Biochemist: The target is the probable chemoreceptor glutamine deamidase CheD from Syntrophomonas wolfei subsp. wolfei.

Target sequence: MSKIIQVGMADFKMATAPDKLITAGLGSCIGICLYDKVIKLGSLTHIMLPSSSQAKNASNEAKFADTGLKLAIREMEKNGAQASRLLAKIAGGAQMFKFSGESDIMKIGERNSVAVKENLQLHRIKLLSSDTGGNYGRTIIFDPETGDLLVKTIGHGERII

Starting minibinder: DERREELKMLMAFFKNEKRLFIEMYEQGFIPGPDEPRDYPEVIRQLDKFNRFLDEVERELNEL

Predicted structure:
Amino acid sequence: MSKIIQVGMADFKMATAPDKLITAGLGSCIGICLYDKVIKLGSLTHIMLPSSSQAKNASNEAKFADTGLKLAIREMEKNGAQASRLLAKIAGGAQMFKFSGESDIMKIGERNSVAVKENLQLHRIKLLSSDTGGNYGRTIIFDPETGDLLVKTIGHGERII
Amino acid sequence: DERREELKMLMAFFKNEKRLFIEMYEQGFIPGPDEPRDYPEVIRQLDKFNRFLDEVERELNEL
């Protein structure tokens, strides 16, 4: 029987087919899926914040876009992946609440999306698809067998990217 | 059953947004460098999260 491995906030997990990865409650956070289709190994990192350099405490690598991506690459390589084959799919980065004035601080979801994309470029990982932004929550399920990322939304249906 | 799953998704979403908001405050991401007086705004935002979570939990308990 295949398992669906749950990934919480500021956490990282890997799965090999036929197992799948799920993370729920993606609002402003980003779910980063990395995939090596040759060995059918996938990972899911649920990052919360855009940069470890801005943080008072950066000890948890999975919490930040920059260190979380480095963690995922490192751990996937330890498990037989090749960095040159890694492909990415991401989801999240929503903005549900607007403060008075709509200051830049209210755009943490956008900042997360930008940071993830910038770090993917820095590591030369191709971004195959993304479902970011909007004003709704997401649950995602990644399937290393197919490379499909299922995105479930509250009030906006489902789609595969 | 469909409504139950929808409420679970909403609860997970708002719990995570509340955790993120608290983390942003603790890490120094909020208040921003140009927002010196954010304590009442922080409390108002936390109250919004708590009120919605209470309503979702109440509806879920009624199913």

Structural biologist: All structures and binding effects here are computed, so they are presumably reasonable guesses rather than measurements.

Biochemist: What does Glu6Trp/Glu23Trp/Met24Leu do to the binder?

Structural biologist: In its first helix, Glu6 grazes target Ile154, Glu23 lies against target Met48 and forms a salt bridge with Lys63, and Met24 touches target Ile108. The variant is predicted to impair binding severely, with no reliable placement on the target. Tryptophan cannot keep the salt bridge, which may contribute, but the swaps cannot be judged separately.

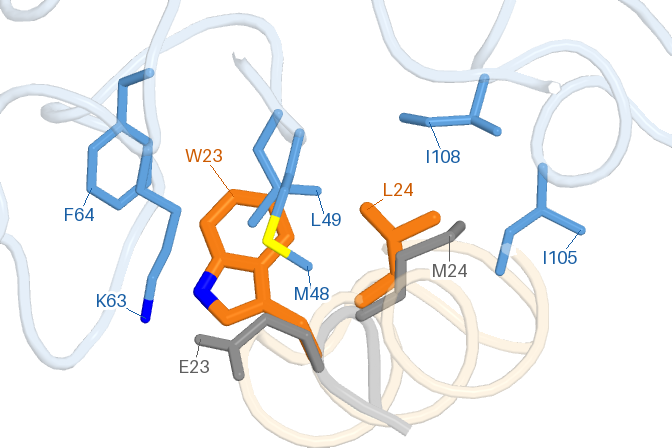
Glu23Trp and Met24Leu overlaid on the starting pose near target Met48, Lys63 and Ile108, with old side chains gray, new ones orange and target residues blue. These views use one predicted model apiece and draw its polar contacts as dashes; the discussion ignores those that don't recur across predictions.

Biochemist: And Phe13Arg/Met24Tyr/Gln27Met?

Structural biologist: Phe13 rests on target Gly27, Met96 and Gly137, Met24 meets target Ile108, and Gln27 hydrogen-bonds to the backbone of target Lys56 and Asn57. This scores far below the starting design, still the incumbent, and its pose is uncertain. Burying a charge at 13 or losing the amide at 27 could each be costly.

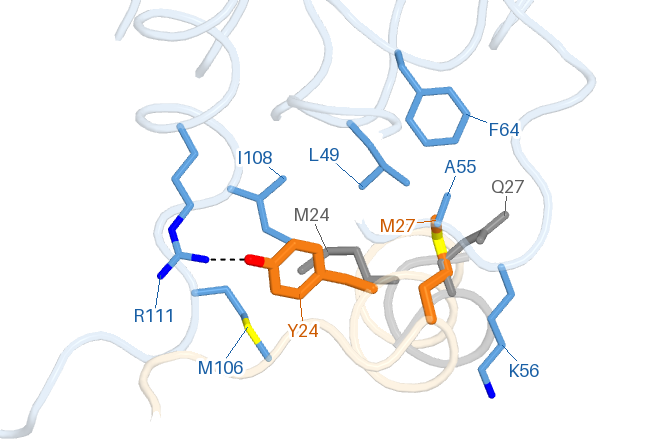
Gln27Met and Met24Tyr near target Ala55, Lys56 and Ile108.

Biochemist: How about Phe29Asn/Ile30Met/Phe49Met?

Structural biologist: In the binder's loop, Phe29 covers target Leu49, Pro50, Gln54 and Ala55, and Ile30 touches target Ile105. Phe49, in the second helix, meets target Phe97. The modelled interaction gets much weaker, and no dependable pose emerges. Losing aromatic packing is a plausible cause.

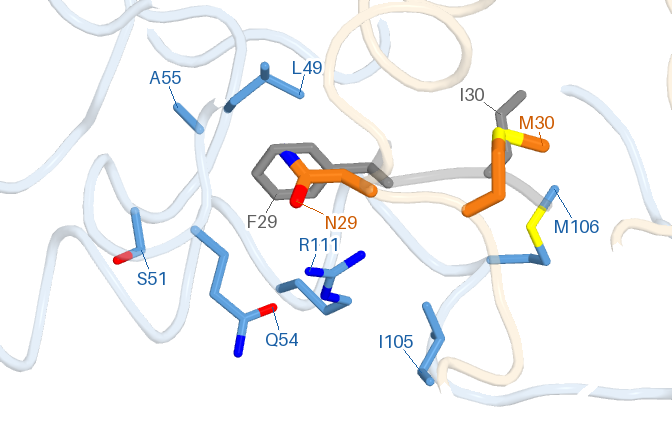
Phe29Asn and Ile30Met near target Leu49, Ala55 and Ile105.

Biochemist: What about Phe29Asn alone?

Structural biologist: That removes just the ring over the patch around target Leu49. It is predicted to be highly deleterious, again without a trustworthy pose. This swap alone could account for the previous result, probably because a small polar amide covers a greasy patch poorly.

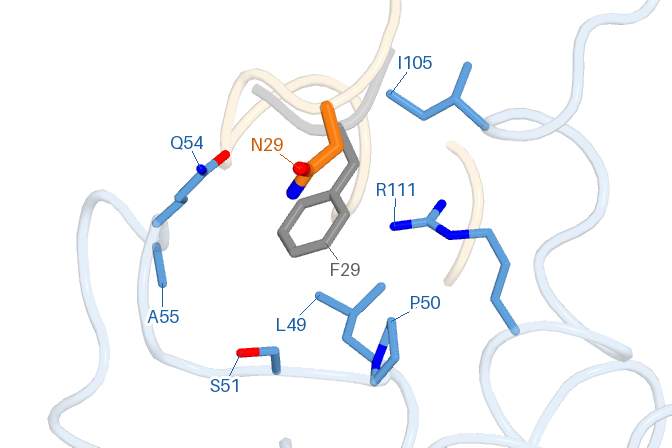
Phe29Asn near target Leu49, Pro50, Gln54 and Ala55.

Biochemist: How does Ile30Arg fare?

Structural biologist: Ile30 makes a hydrophobic contact with target Ile105. The variant scores below the incumbent. Arginine gives up that contact and only brushes target Arg111, so it seems to trade nonpolar packing for a neighbor of like charge.

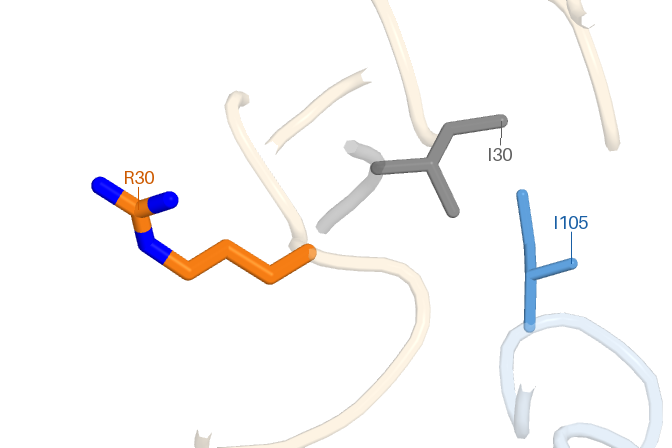
Ile30Arg beside target Ile105.

Biochemist: And Ala12Val?

Structural biologist: Ala12, in the first helix, just reaches target Ala24 and Gly25. The swap is predicted to be neutral and is not kept. Valine sits against target Ala24, while binder Phe13 shifts from target Gly27 toward Gly25, Arg138 and Ile154. There is apparently room for a little bulk, but no reward.

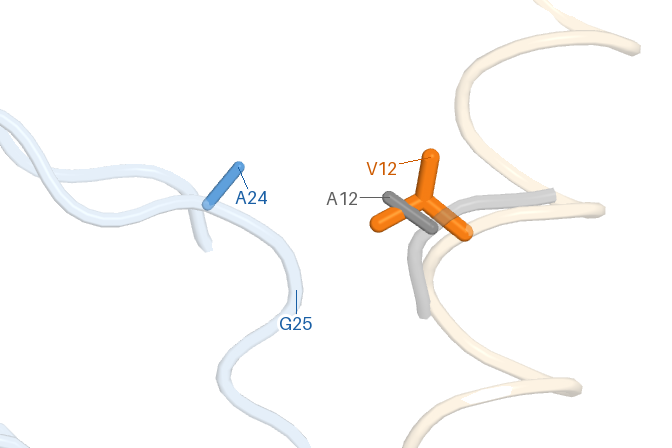
Ala12Val beside target Ala24 and Gly25.

Biochemist: What happens with Met9Asn/Phe29Glu/Phe49Trp?

Structural biologist: Binder Met9 lies along target Lys152, Thr153 and Ile154, Phe29 covers the target's Leu49 patch, and Phe49 touches target Phe97. The set is predicted to be very harmful, and the binder finds no convincing position. A polar residue at 29 is again suspect, though the other swaps may contribute.

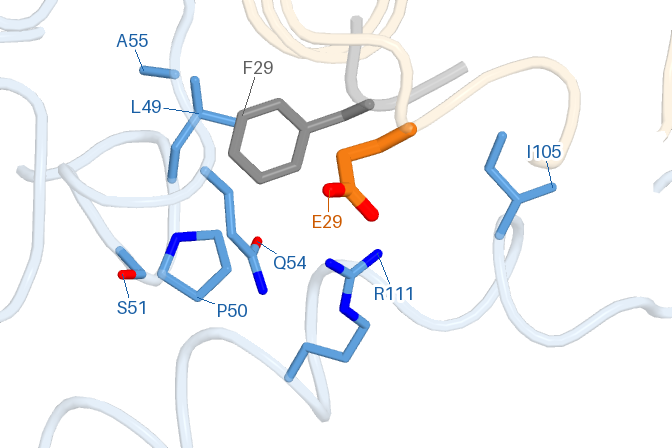
Phe29Glu overlaid on the starting pose near target Leu49, Pro50 and Ala55.

Biochemist: And Leu10Phe/Arg19Phe/Phe49Tyr?

Structural biologist: Leu10 touches target Ile154, Arg19 target Met9, and Phe49 target Phe97. The modelled interaction gets weaker. Each new ring keeps the old partner and Phe19 adds target Met48, so the contacts do not explain the decline.

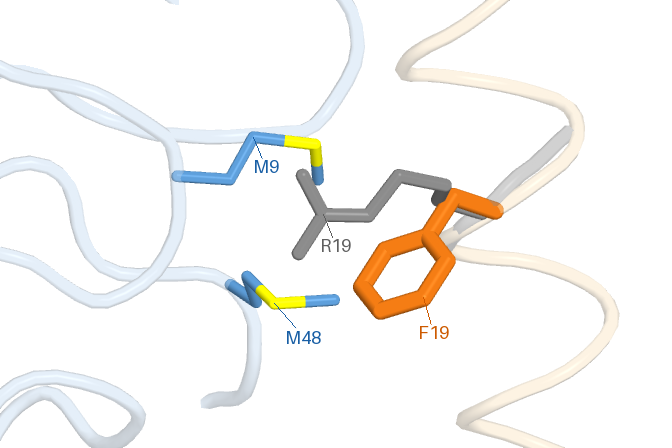
Arg19Phe near target Met9 and Met48.

Biochemist: What about Asp1Met?

Structural biologist: Asp1, at the binder's N-terminus, has no consistent partner. The swap is predicted to improve binding, and this becomes the incumbent. Methionine only skims target Thr153, but binder Glu5 gains a salt bridge with target Lys152 and Gln27 reaches target Leu49, while Ile30 leaves target Ile105. The benefit may be indirect, through how the helix settles.

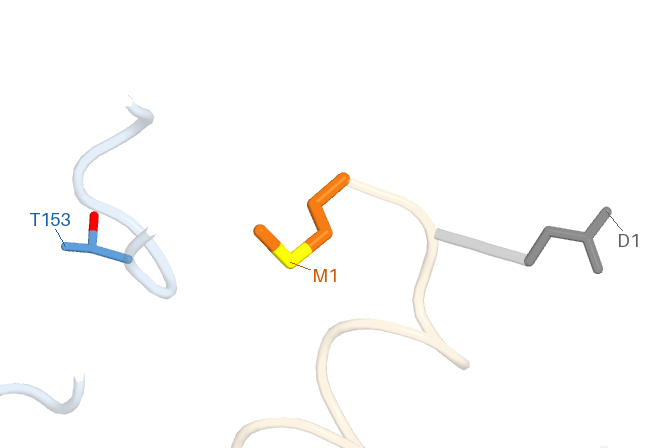
Asp1Met near target Thr153, with the earlier binder superimposed.

Biochemist: How does Leu10Lys/Phe13Leu/Pro31Gly do?

Structural biologist: In the incumbent, Leu10 touches target Ile154, Phe13 touches target Gly137, and loop residue Pro31 has no lasting contact. The variant scores above the incumbent and replaces it. Lys10 keeps target Ile154, presumably through its aliphatic stem, and Leu13 meets target Gly25, Met96 and Gly137. Gly31 stays free, while Ile30 regains target Ile105. Leucine may fit that glycine-lined surface better, but no swap is isolated.

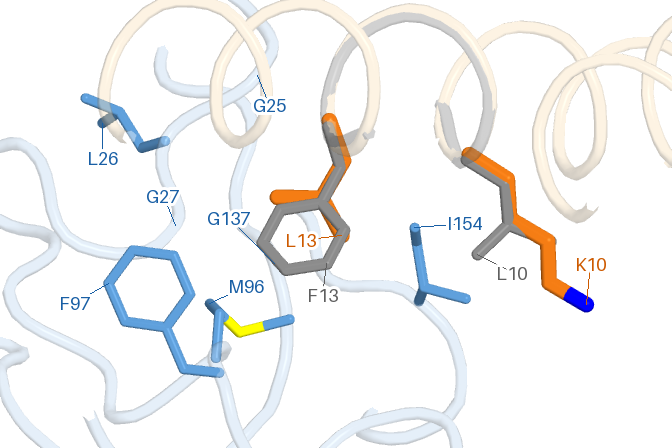
Phe13Leu and Leu10Lys near target Gly25, Met96, Gly137 and Ile154.

Biochemist: And Ala12Phe/Glu26Ala/Lys48Met?

Structural biologist: Ala12 lightly touches target Ala24 and Gly25, Glu26 grazes target Lys56, and Lys48, in the second helix, lies against target Glu102. Together the swaps are predicted to be deleterious. Phe12 and Ala26 remain marginal, Met48 moves to target Phe99, and binder Met9 loses target Lys152 and Thr153. That loosening, or the removal of complementary charges, might be responsible.

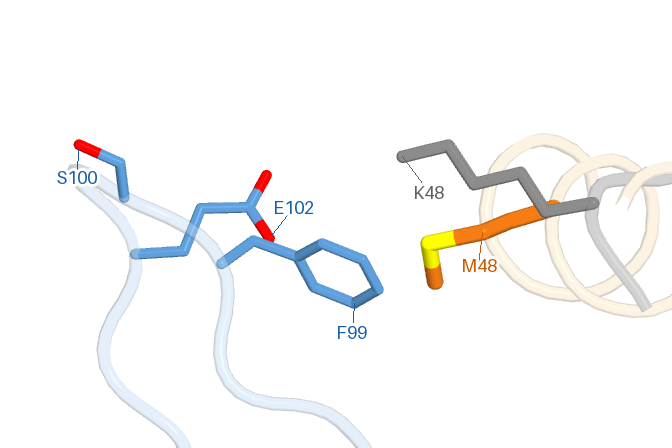
Lys48Met near target Phe99 and Glu102.

Biochemist: What does Gly32Asn do?

Structural biologist: Gly32 sits in the loop with no regular target partner. The swap is predicted to be harmless but brings no gain, so the incumbent stays. Asparagine finds no partner either, and contact shifts elsewhere apparently balance out.

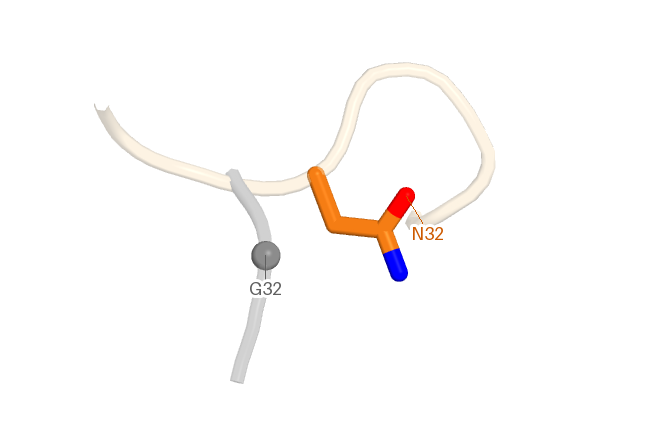
Gly32Asn, with no target residue close enough to draw.

Biochemist: How about Asn16His/Met24Phe/Glu35Arg?

Structural biologist: Asn16 touches target Met9 and Gly25 and hydrogen-bonds to the backbone of target Ala24 and Gly25. Met24 meets target Met106 and Ile108, and Glu35, in the loop, meets target Ile105 and Met106. The variant scores far below the incumbent. His16 retains only target Met9, Phe24 lies among target Leu49, Ile108 and Arg111, and Arg35 disengages. The Glu5 salt bridge also goes. The lost backbone hydrogen bonds are a likely contributor, though not separable from the rest.

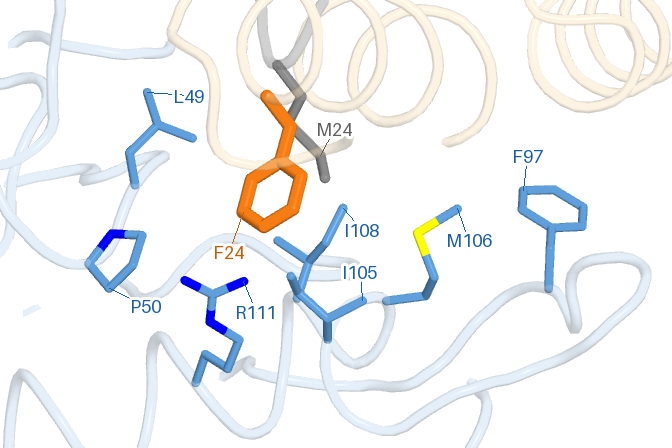
Met24Phe near target Leu49, Ile108 and Arg111.

Biochemist: What does Phe29Asn do in this incumbent?

Structural biologist: Here Phe29 spans target Leu49, Pro50, Gln54, Ala55 and Met106. The swap is predicted to impair binding, though less drastically than in the starting design. Asparagine keeps only a faint touch on target Leu49, again suggesting that this site wants nonpolar cover.

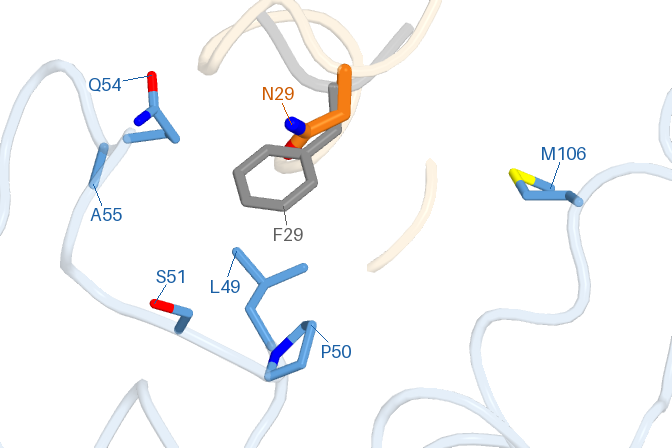
Phe29Asn near target Leu49, Pro50 and Met106.

Biochemist: And Leu20Ser/Gly28Pro/Gln45Lys?

Structural biologist: Leu20 presses on target Met48 and Leu49, Gly28 grazes target Lys56, and Gln45 touches target Glu102. The modelled interaction gets far weaker. Ser20 makes only glancing contacts, Pro28 brushes target Gln54, and Lys45 meets target Phe99. Serine probably leaves a hydrophobic site underfilled, and proline may strain the turn after the helix.

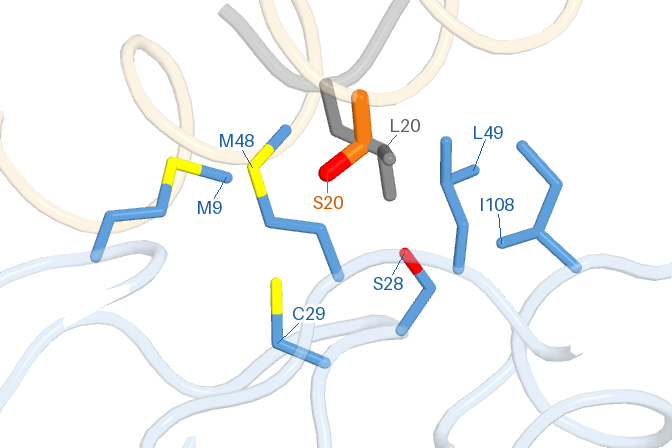
Leu20Ser near target Ser28, Met48, Leu49 and Ile108.

Biochemist: What happens with Glu17Leu/Phe21Val/Phe29Leu?

Structural biologist: Glu17 touches target Gly27, Ser28 and Met96 and hydrogen-bonds to Ser28, including its backbone. Phe21 meets target Ile105, and Phe29 covers the target's Leu49 patch. The combination is predicted to be beneficial and becomes the incumbent. Leu17 lies on target Met96 and Phe97, Val21 and Leu20 also reach that phenylalanine, and Leu29 holds target Leu49. A hydrophobic cluster around target Phe97 may outweigh the lost hydrogen bonds, although credit cannot be divided. Position 29 apparently need not be aromatic here.

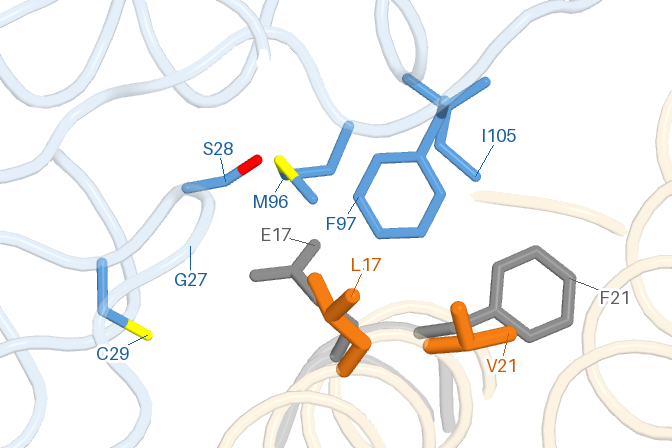
Glu17Leu and Phe21Val near target Ser28, Met96, Phe97 and Ile105.

Biochemist: How about Lys8Glu?

Structural biologist: Lys8, in the first helix, does not consistently reach the target. The charge reversal is predicted to be neutral and is not carried forward. Glutamate makes no stable contact either, as expected of an outward-facing position.

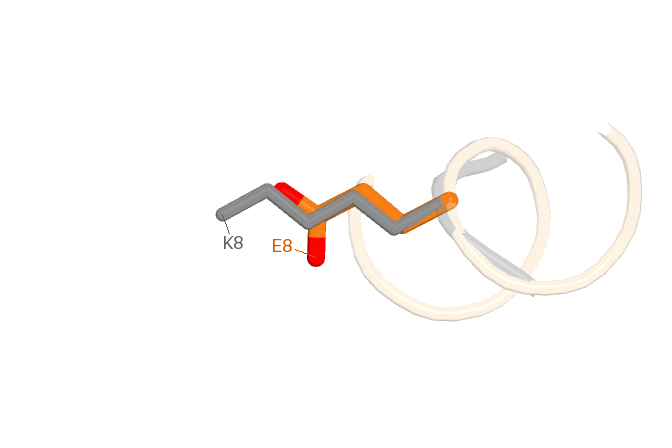
Lys8Glu, with no target residue near enough to show.

Biochemist: And Gln27Phe?

Structural biologist: Gln27 rests on target Ala55 and hydrogen-bonds to the backbone of target Lys56 and Asn57. The swap is predicted to be harmful, so the incumbent stands. The ring reaches target Leu49 and Phe64, but the hydrogen bonds vanish and binder Glu23 stops packing against target Lys63. The new packing seemingly cannot repay those losses.

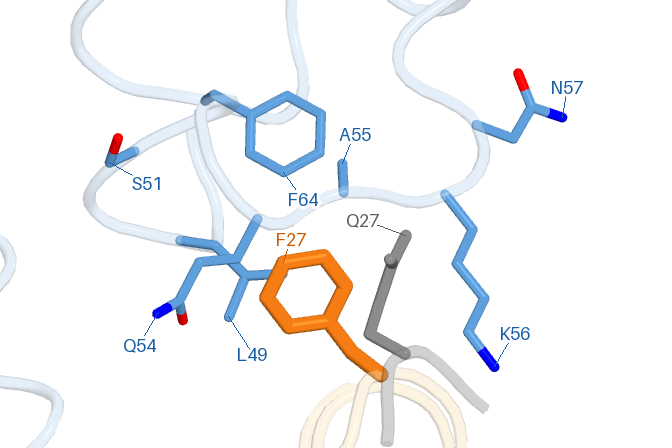
Gln27Phe near target Leu49, Lys56, Asn57 and Phe64.

Biochemist: Which design comes out best overall?

Structural biologist: The one carrying Asp1Met, Leu10Lys/Phe13Leu/Pro31Gly and Glu17Leu/Phe21Val/Phe29Leu. It scores far above the start, with a confidently predicted interface.

Its sequence is: MERREELKMKMALFKNLKRLVIEMYEQGLIGGPDEPRDYPEVIRQLDKFNRFLDEVERELNEL

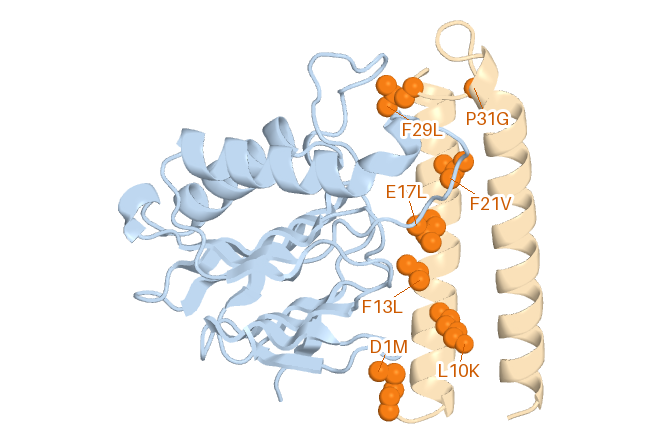
The whole final complex, with the target pale blue, the binder pale orange and side chains that differ from the start as orange spheres.

Biochemist: So what does this target want from a binder?

Structural biologist: The predictions favor a helix with a largely aliphatic face. Binder Leu13, Leu17, Leu20, Val21 and Met24 cover a surface formed by target Met48, Leu49, Met96, Phe97 and Ile108, while binder Met9 lies along target Lys152 to Ile154. The loop does best with nonpolar residues at 29 and 30, against target Leu49 and Ile105. From the second helix, Phe49 meets target Phe97, and Glu41 and Gln45 meet target Phe99.

Around that core, the predictions favor amides at binder positions 16 and 27 for hydrogen bonds to the target backbone, and glutamates at 5 and 23 facing target Lys152 and Lys63. They disfavor asparagine at 29, arginine at 30 and phenylalanine at 27. On evidence from combined swaps only, they also argue against arginine at 13, serine at 20, rings at 24, and replacing Asn16 or Glu23.